Scientist: A glutamine on a helix of our target, an antitoxin, sits where the heavy and light chains of an antibody Fv meet.

The target sequence is: MNADDRIVIDAKILTGKPVIRGTRLAVEFVLDLLAQGWSEQQILEQYPGLTHEDILACLRYAAELLKSERVYPVGV

The starting design is: VH: QVQLQESGAGLVKPSETLSLTCGVAGGSISGYRWSWIRQPPGKGLEWIGEILIADTTNYNPSLKSRVTISVDTSKSQFSLKLSSVTAADTAVYYCARSNFDDVASPDLDYWGQGTLVTVSS VL: DIQMTQSPSILSASVGDRVTITCRASQSIYGFLAWYQQKPGKAPTLVIYDATPLQSGVPSRFSGTESGTEFTLTISSLQPDDFATYYCQQIMPIYATFGQGTKLEIK

H: and L: mark the antibody's chains, each numbered sequentially, and target residues have no prefix. What does the interface look like?

Colleague: All structures and binding effects here are computed, not measured. That glutamine, Q46, hydrogen-bonds with H:N58 and, through its backbone, with H:R33. The light chain covers a hydrophobic patch of L25, F29, W38 and Y47, and makes polar contacts with R24 and D32. This design is our first template, the best so far, on which variants are built.

Scientist: What does H:L52Y + L:M92V do?

Colleague: The modelled interaction gets weaker, so the template stays. H:L52 in CDR-H2 rests against Q46, and L:M92 in CDR-L3 against F29. Tyrosine may be too bulky or valine too short, but the variant's placement is too uncertain to tell.

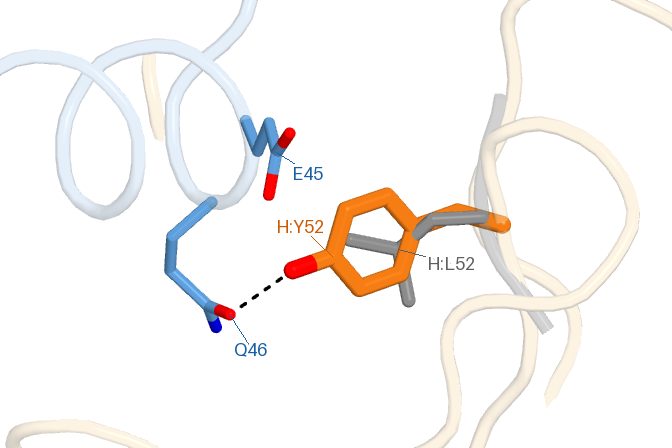
H:L52Y near E45 and Q46, with the old side chain gray, the new one orange and target residues blue. These views use one predicted model apiece and draw its polar contacts as dashes; only those that persist from model to model count as bonds in the text.

Scientist: And L:P53D, in CDR-L2?

Colleague: Predicted binding is about the same, and the mutation is not kept. The proline only grazes R24, and aspartate finds no lasting contact despite its complementary charge.

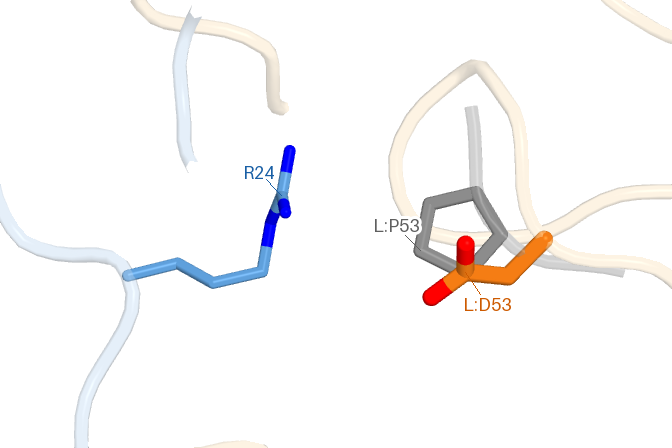
L:P53D beside R24.

Scientist: What about H:N58Q, in CDR-H2?

Colleague: It is predicted to diminish binding sharply and is dropped. Asparagine hydrogen-bonds to Q46, whereas the variant cannot be placed reliably. Glutamine carries the same amide one carbon farther out, which suggests that reach matters.

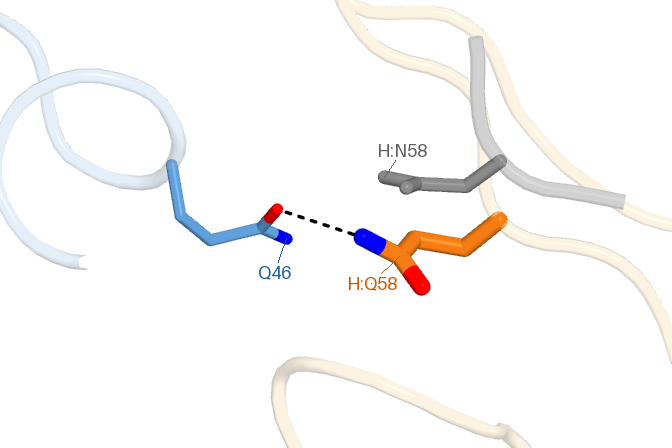
H:N58Q beside Q46.

Scientist: How does H:N58L + H:V103S fare?

Colleague: It is far less likely to bind, by the model, and the template stands. Leucine cannot make the side-chain hydrogen bond to Q46, and serine offers less nonpolar surface where H:V103, in CDR-H3, meets T23. With two mutations and no dependable structure, the blame can't be divided.

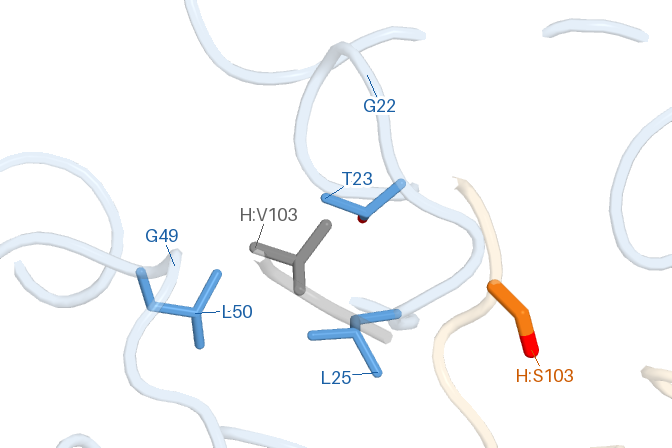
H:V103S, overlaid on the earlier design's pose, near G22, T23 and L25.

Scientist: And L:P53S + L:I94P?

Colleague: The modelled interaction hardly changes, and neither is adopted. Serine gives up a marginal touch on R24. In CDR-L3, L:P94 keeps isoleucine's contact with W38 but not Q46, and neighboring L:P93 leaves F29 and W38. A new contact between L:F32 and Y47 may compensate.

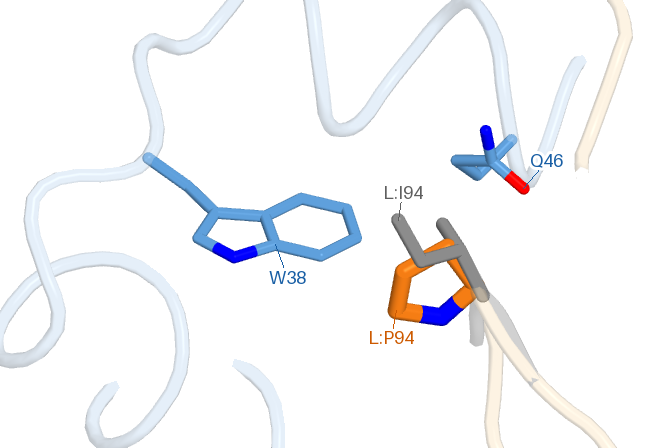
L:I94P with W38 and Q46.

Scientist: What happens with H:L52I + L:D50Q?

Colleague: The modelled interaction gets stronger, and this becomes the template. Isoleucine keeps leucine's contact with Q46 and adds P48, perhaps because branching nearer the backbone suits that surface. In CDR-L2, glutamine replaces aspartate's salt bridge to R24 with a hydrogen bond, retaining the packing and the backbone hydrogen bond. Either mutation could be responsible.

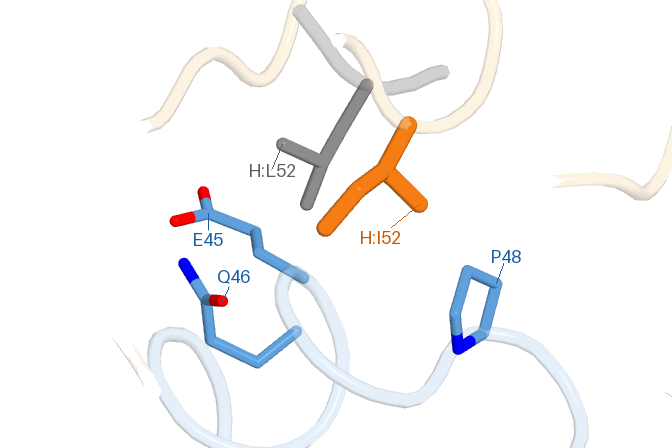
H:L52I with E45, Q46 and P48.

Scientist: What about L:G31D + L:F32L, in CDR-L1?

Colleague: The pair is predicted to diminish binding and is set aside. Aspartate lies against L14, which glycine only brushed. Leucine keeps F29 but loses L25, which H:A104 now touches. A charge beside hydrophobic L14 could be costly, though this variant doesn't separate the two effects.

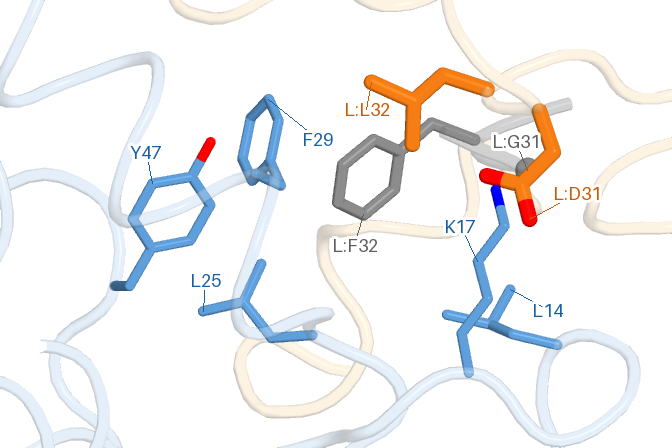
L:G31D + L:F32L near L14, L25 and F29.

Scientist: And H:I52V + L:Y30R?

Colleague: The modelled interaction gets much weaker, so both are discarded. In the template, L:Y30 of CDR-L1 lies along E28, F29 and D32 and hydrogen-bonds to D32, while H:I52 spans Q46 and P48. No reliable pose emerges, but arginine's charge may be a poor substitute for the ring, and valine may lack reach.

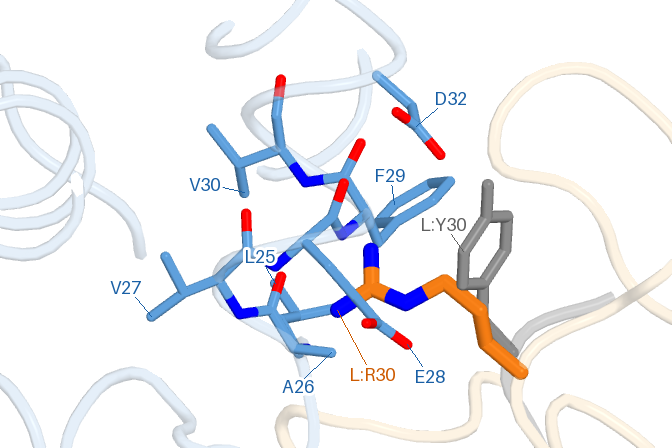
L:Y30R, overlaid on the earlier design's pose, near E28, F29 and D32.

Scientist: How about H:V103I + L:P53T?

Colleague: That variant is less likely to bind, by the model, and is not kept. In this template H:V103 makes a backbone-to-backbone hydrogen bond with G22; isoleucine instead touches T23 and G49. Threonine only skims R24, where proline now sits snugly. H:A104 gains L25 and H:F100 loses P48, so no single cause stands out.

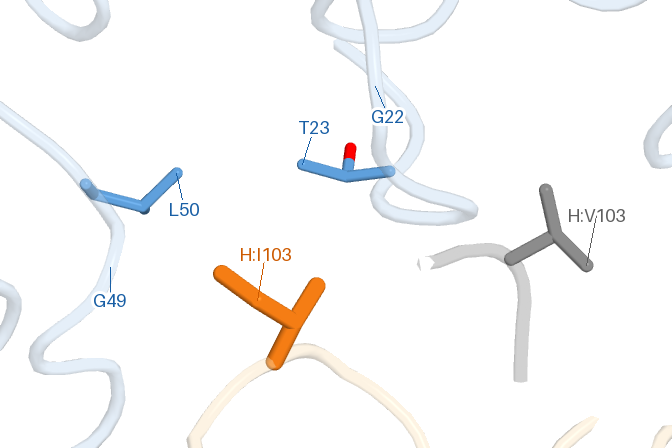
H:V103I near G22, T23 and G49, with the old binder overlaid on the new pose.

Scientist: What does H:E50Y + L:M92L do?

Colleague: It is predicted to diminish binding, leaving the template unchanged. The CDR-H2 tyrosine hydrogen-bonds to Q46, which glutamate scarcely reached, and leucine preserves methionine's contact with F29. L:F32 gains Y47, and L:T52 bonds to R24. However, H:N58 loses its bond to Q46, and H:I52 and H:I53 both leave P48. The tyrosine may displace a better arrangement.

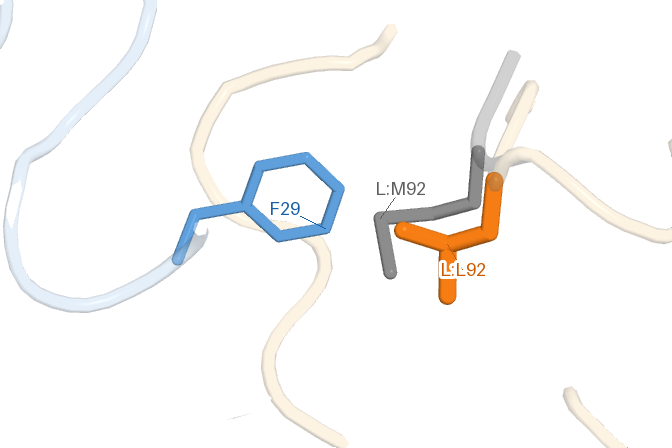
L:M92L beside F29.

Scientist: And H:N58Q on this template?

Colleague: Again the modelled interaction gets far weaker, and asparagine stays. The hydrogen bond to Q46 gives way to a glancing touch, supporting the idea that the longer side chain misplaces its amide.

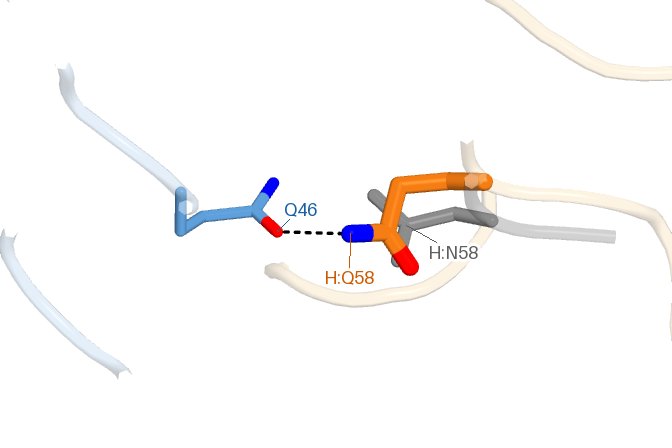
H:N58Q with Q46.

Scientist: What about H:D101E + L:I94K?

Colleague: This pair is predicted to boost binding and joins the template. In CDR-H3, aspartate only brushed G22, and glutamate has no stable partner. Lysine touches W38 and Q46 as isoleucine did, plausibly using its hydrocarbon stem. These contacts don't explain the gain.

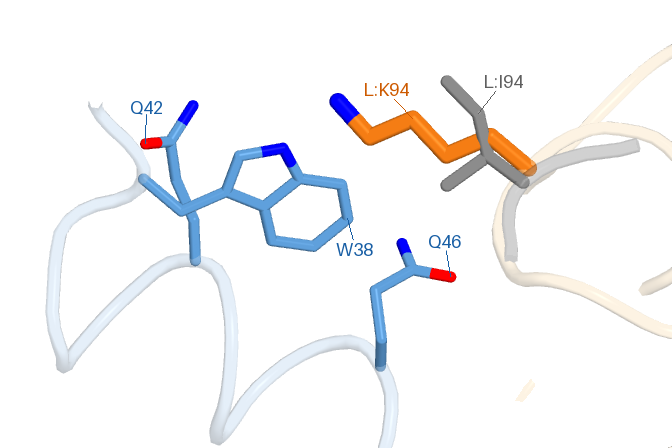
L:I94K with W38, Q42 and Q46.

Scientist: How does H:I52L + L:Q50D compare?

Colleague: Restoring those starting residues makes the modelled interaction weaker, so H:I52 and L:Q50 remain. Leucine loses P48, while aspartate recovers the salt bridge to R24. A salt bridge evidently doesn't guarantee the better combination.

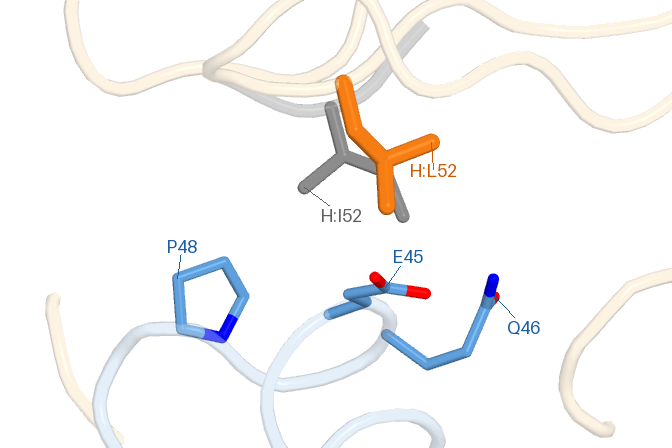
H:I52L with E45, Q46 and P48.

Scientist: And H:R33S + L:P53Y?

Colleague: By the model, it is much less likely to bind, and it is dropped. Serine is probably too short to replace the CDR-H1 arginine's bond to the Q46 backbone, and tyrosine might crowd R24 where proline fits. Both ideas are tentative without a trustworthy pose.

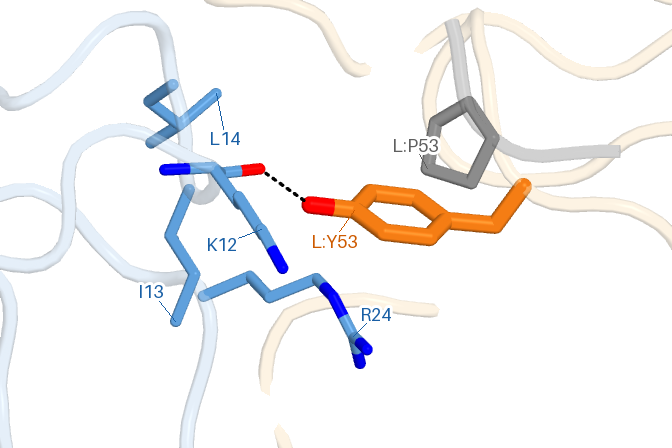
L:P53Y near K12, I13, L14 and R24.

Scientist: What does H:F100T do, in CDR-H3?

Colleague: Predicted binding stays about level, and the template keeps phenylalanine. Neither residue holds a consistent target contact in this background. Elsewhere H:A104 meets Y47 and L:T52 bonds to R24, without evident benefit.

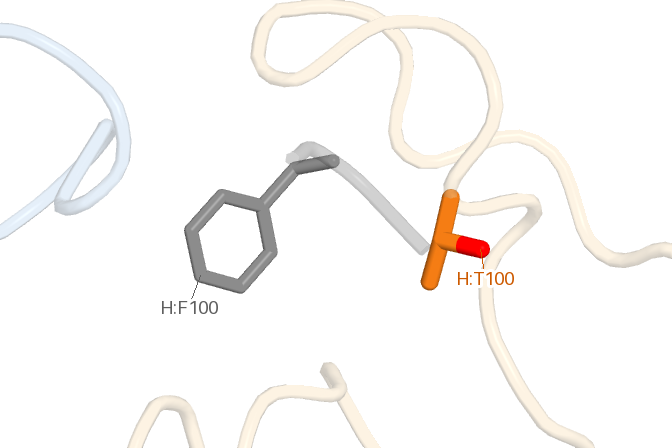
H:F100T, with the old binder overlaid on the new pose and no target residue close enough to draw.

Scientist: And H:V103N + L:Y30N?

Colleague: The modelled interaction gets weaker, so neither carries forward. H:V103 has no stable contact in this template, and asparagine there merely skims T23, L25 and Y47 through L50. L:N30 keeps F29 but loses E28 and D32, hydrogen bond included, and L:P53 leaves R24. Those losses seem to outweigh new contacts from H:T56 to E45 and L:Q50 to the R24 backbone.

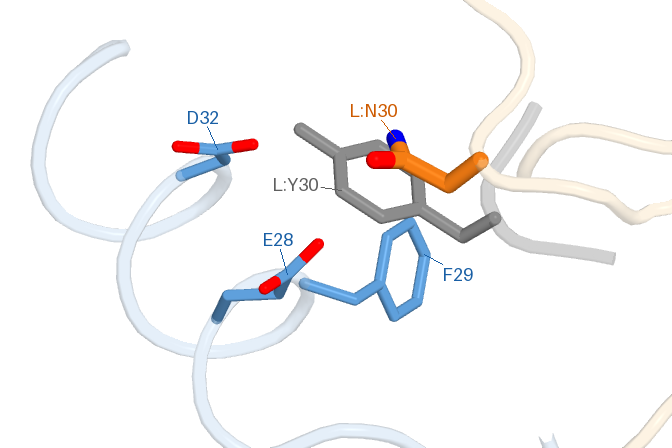
L:Y30N with E28, F29 and D32.

Scientist: How about H:V103I + L:K94P?

Colleague: It is predicted to diminish binding, and the template holds. Isoleucine adds a contact with G49, and L:F32 gains Y47. Proline keeps W38 but loses lysine's contact with Q46, and L:P93 again leaves F29 and W38. Consecutive prolines may reshape the loop, although the earlier variant with L:P94 was neutral, so isoleucine or the loss of lysine may matter here.

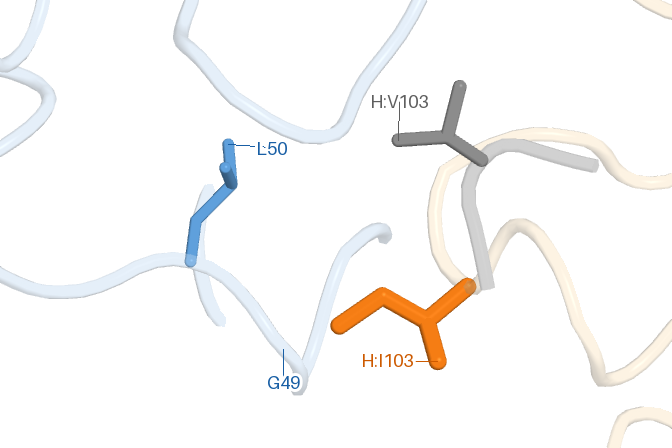
H:V103I near G49 and L50, with the old binder overlaid on the new pose.

Scientist: What about L:F32L alone?

Colleague: It is more likely to bind, by the model, and becomes the template. Leucine keeps F29 and gives up L25, while L:T52 gains a hydrogen bond to R24 and L:Q50 loses one. That exchange doesn't clearly explain the gain. The result points to L:G31D as the liability in the earlier pair, though the template has changed since.

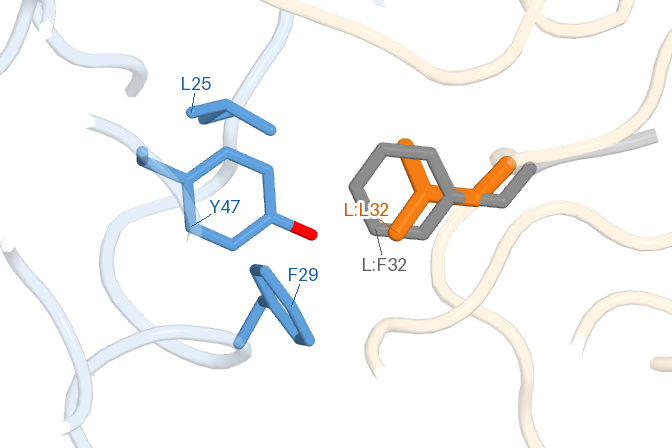
L:F32L with L25, F29 and Y47.

Scientist: Which design is best overall?

Colleague: This template, carrying H:L52I + H:D101E + L:F32L + L:D50Q + L:I94K. Its modelled interaction is far stronger than the starting design's, and its interface is predicted with confidence.

Its sequence is: VH: QVQLQESGAGLVKPSETLSLTCGVAGGSISGYRWSWIRQPPGKGLEWIGEIIIADTTNYNPSLKSRVTISVDTSKSQFSLKLSSVTAADTAVYYCARSNFEDVASPDLDYWGQGTLVTVSS VL: DIQMTQSPSILSASVGDRVTITCRASQSIYGLLAWYQQKPGKAPTLVIYQATPLQSGVPSRFSGTESGTEFTLTISSLQPDDFATYYCQQIMPKYATFGQGTKLEIK

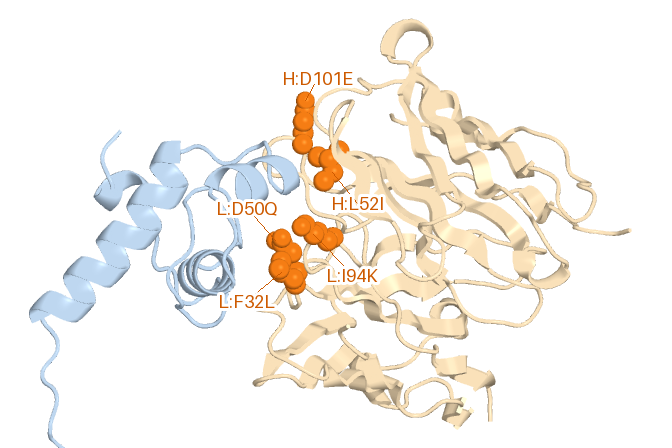
The whole final complex, with the target pale blue, the binder pale orange and side chains that differ from the start as orange spheres.

Scientist: So what does this target want from a binder?

Colleague: The predictions favor precise hydrogen bonding around Q46. The short amide of H:N58 has the clearest support, with H:R33 reaching the backbone and H:I52 and H:I53 providing branched hydrophobic surfaces for P48.

Around F29, they favor L:Y30, whose ring packs while it bonds to D32, together with nonpolar L:L32, L:M92 and L:P93. L:K94 lies against W38, and R24 is met by neutral, polar L:Q50 and L:T52. Apart from H:N58 and L:L32, these preferences rest on paired mutations or contacts alone.

They disfavor lengthening H:N58 or removing its amide. More tentatively, they argue against replacing L:Y30, H:R33 or H:V103, putting tyrosine at H:50 or H:52, and placing an acid against L14.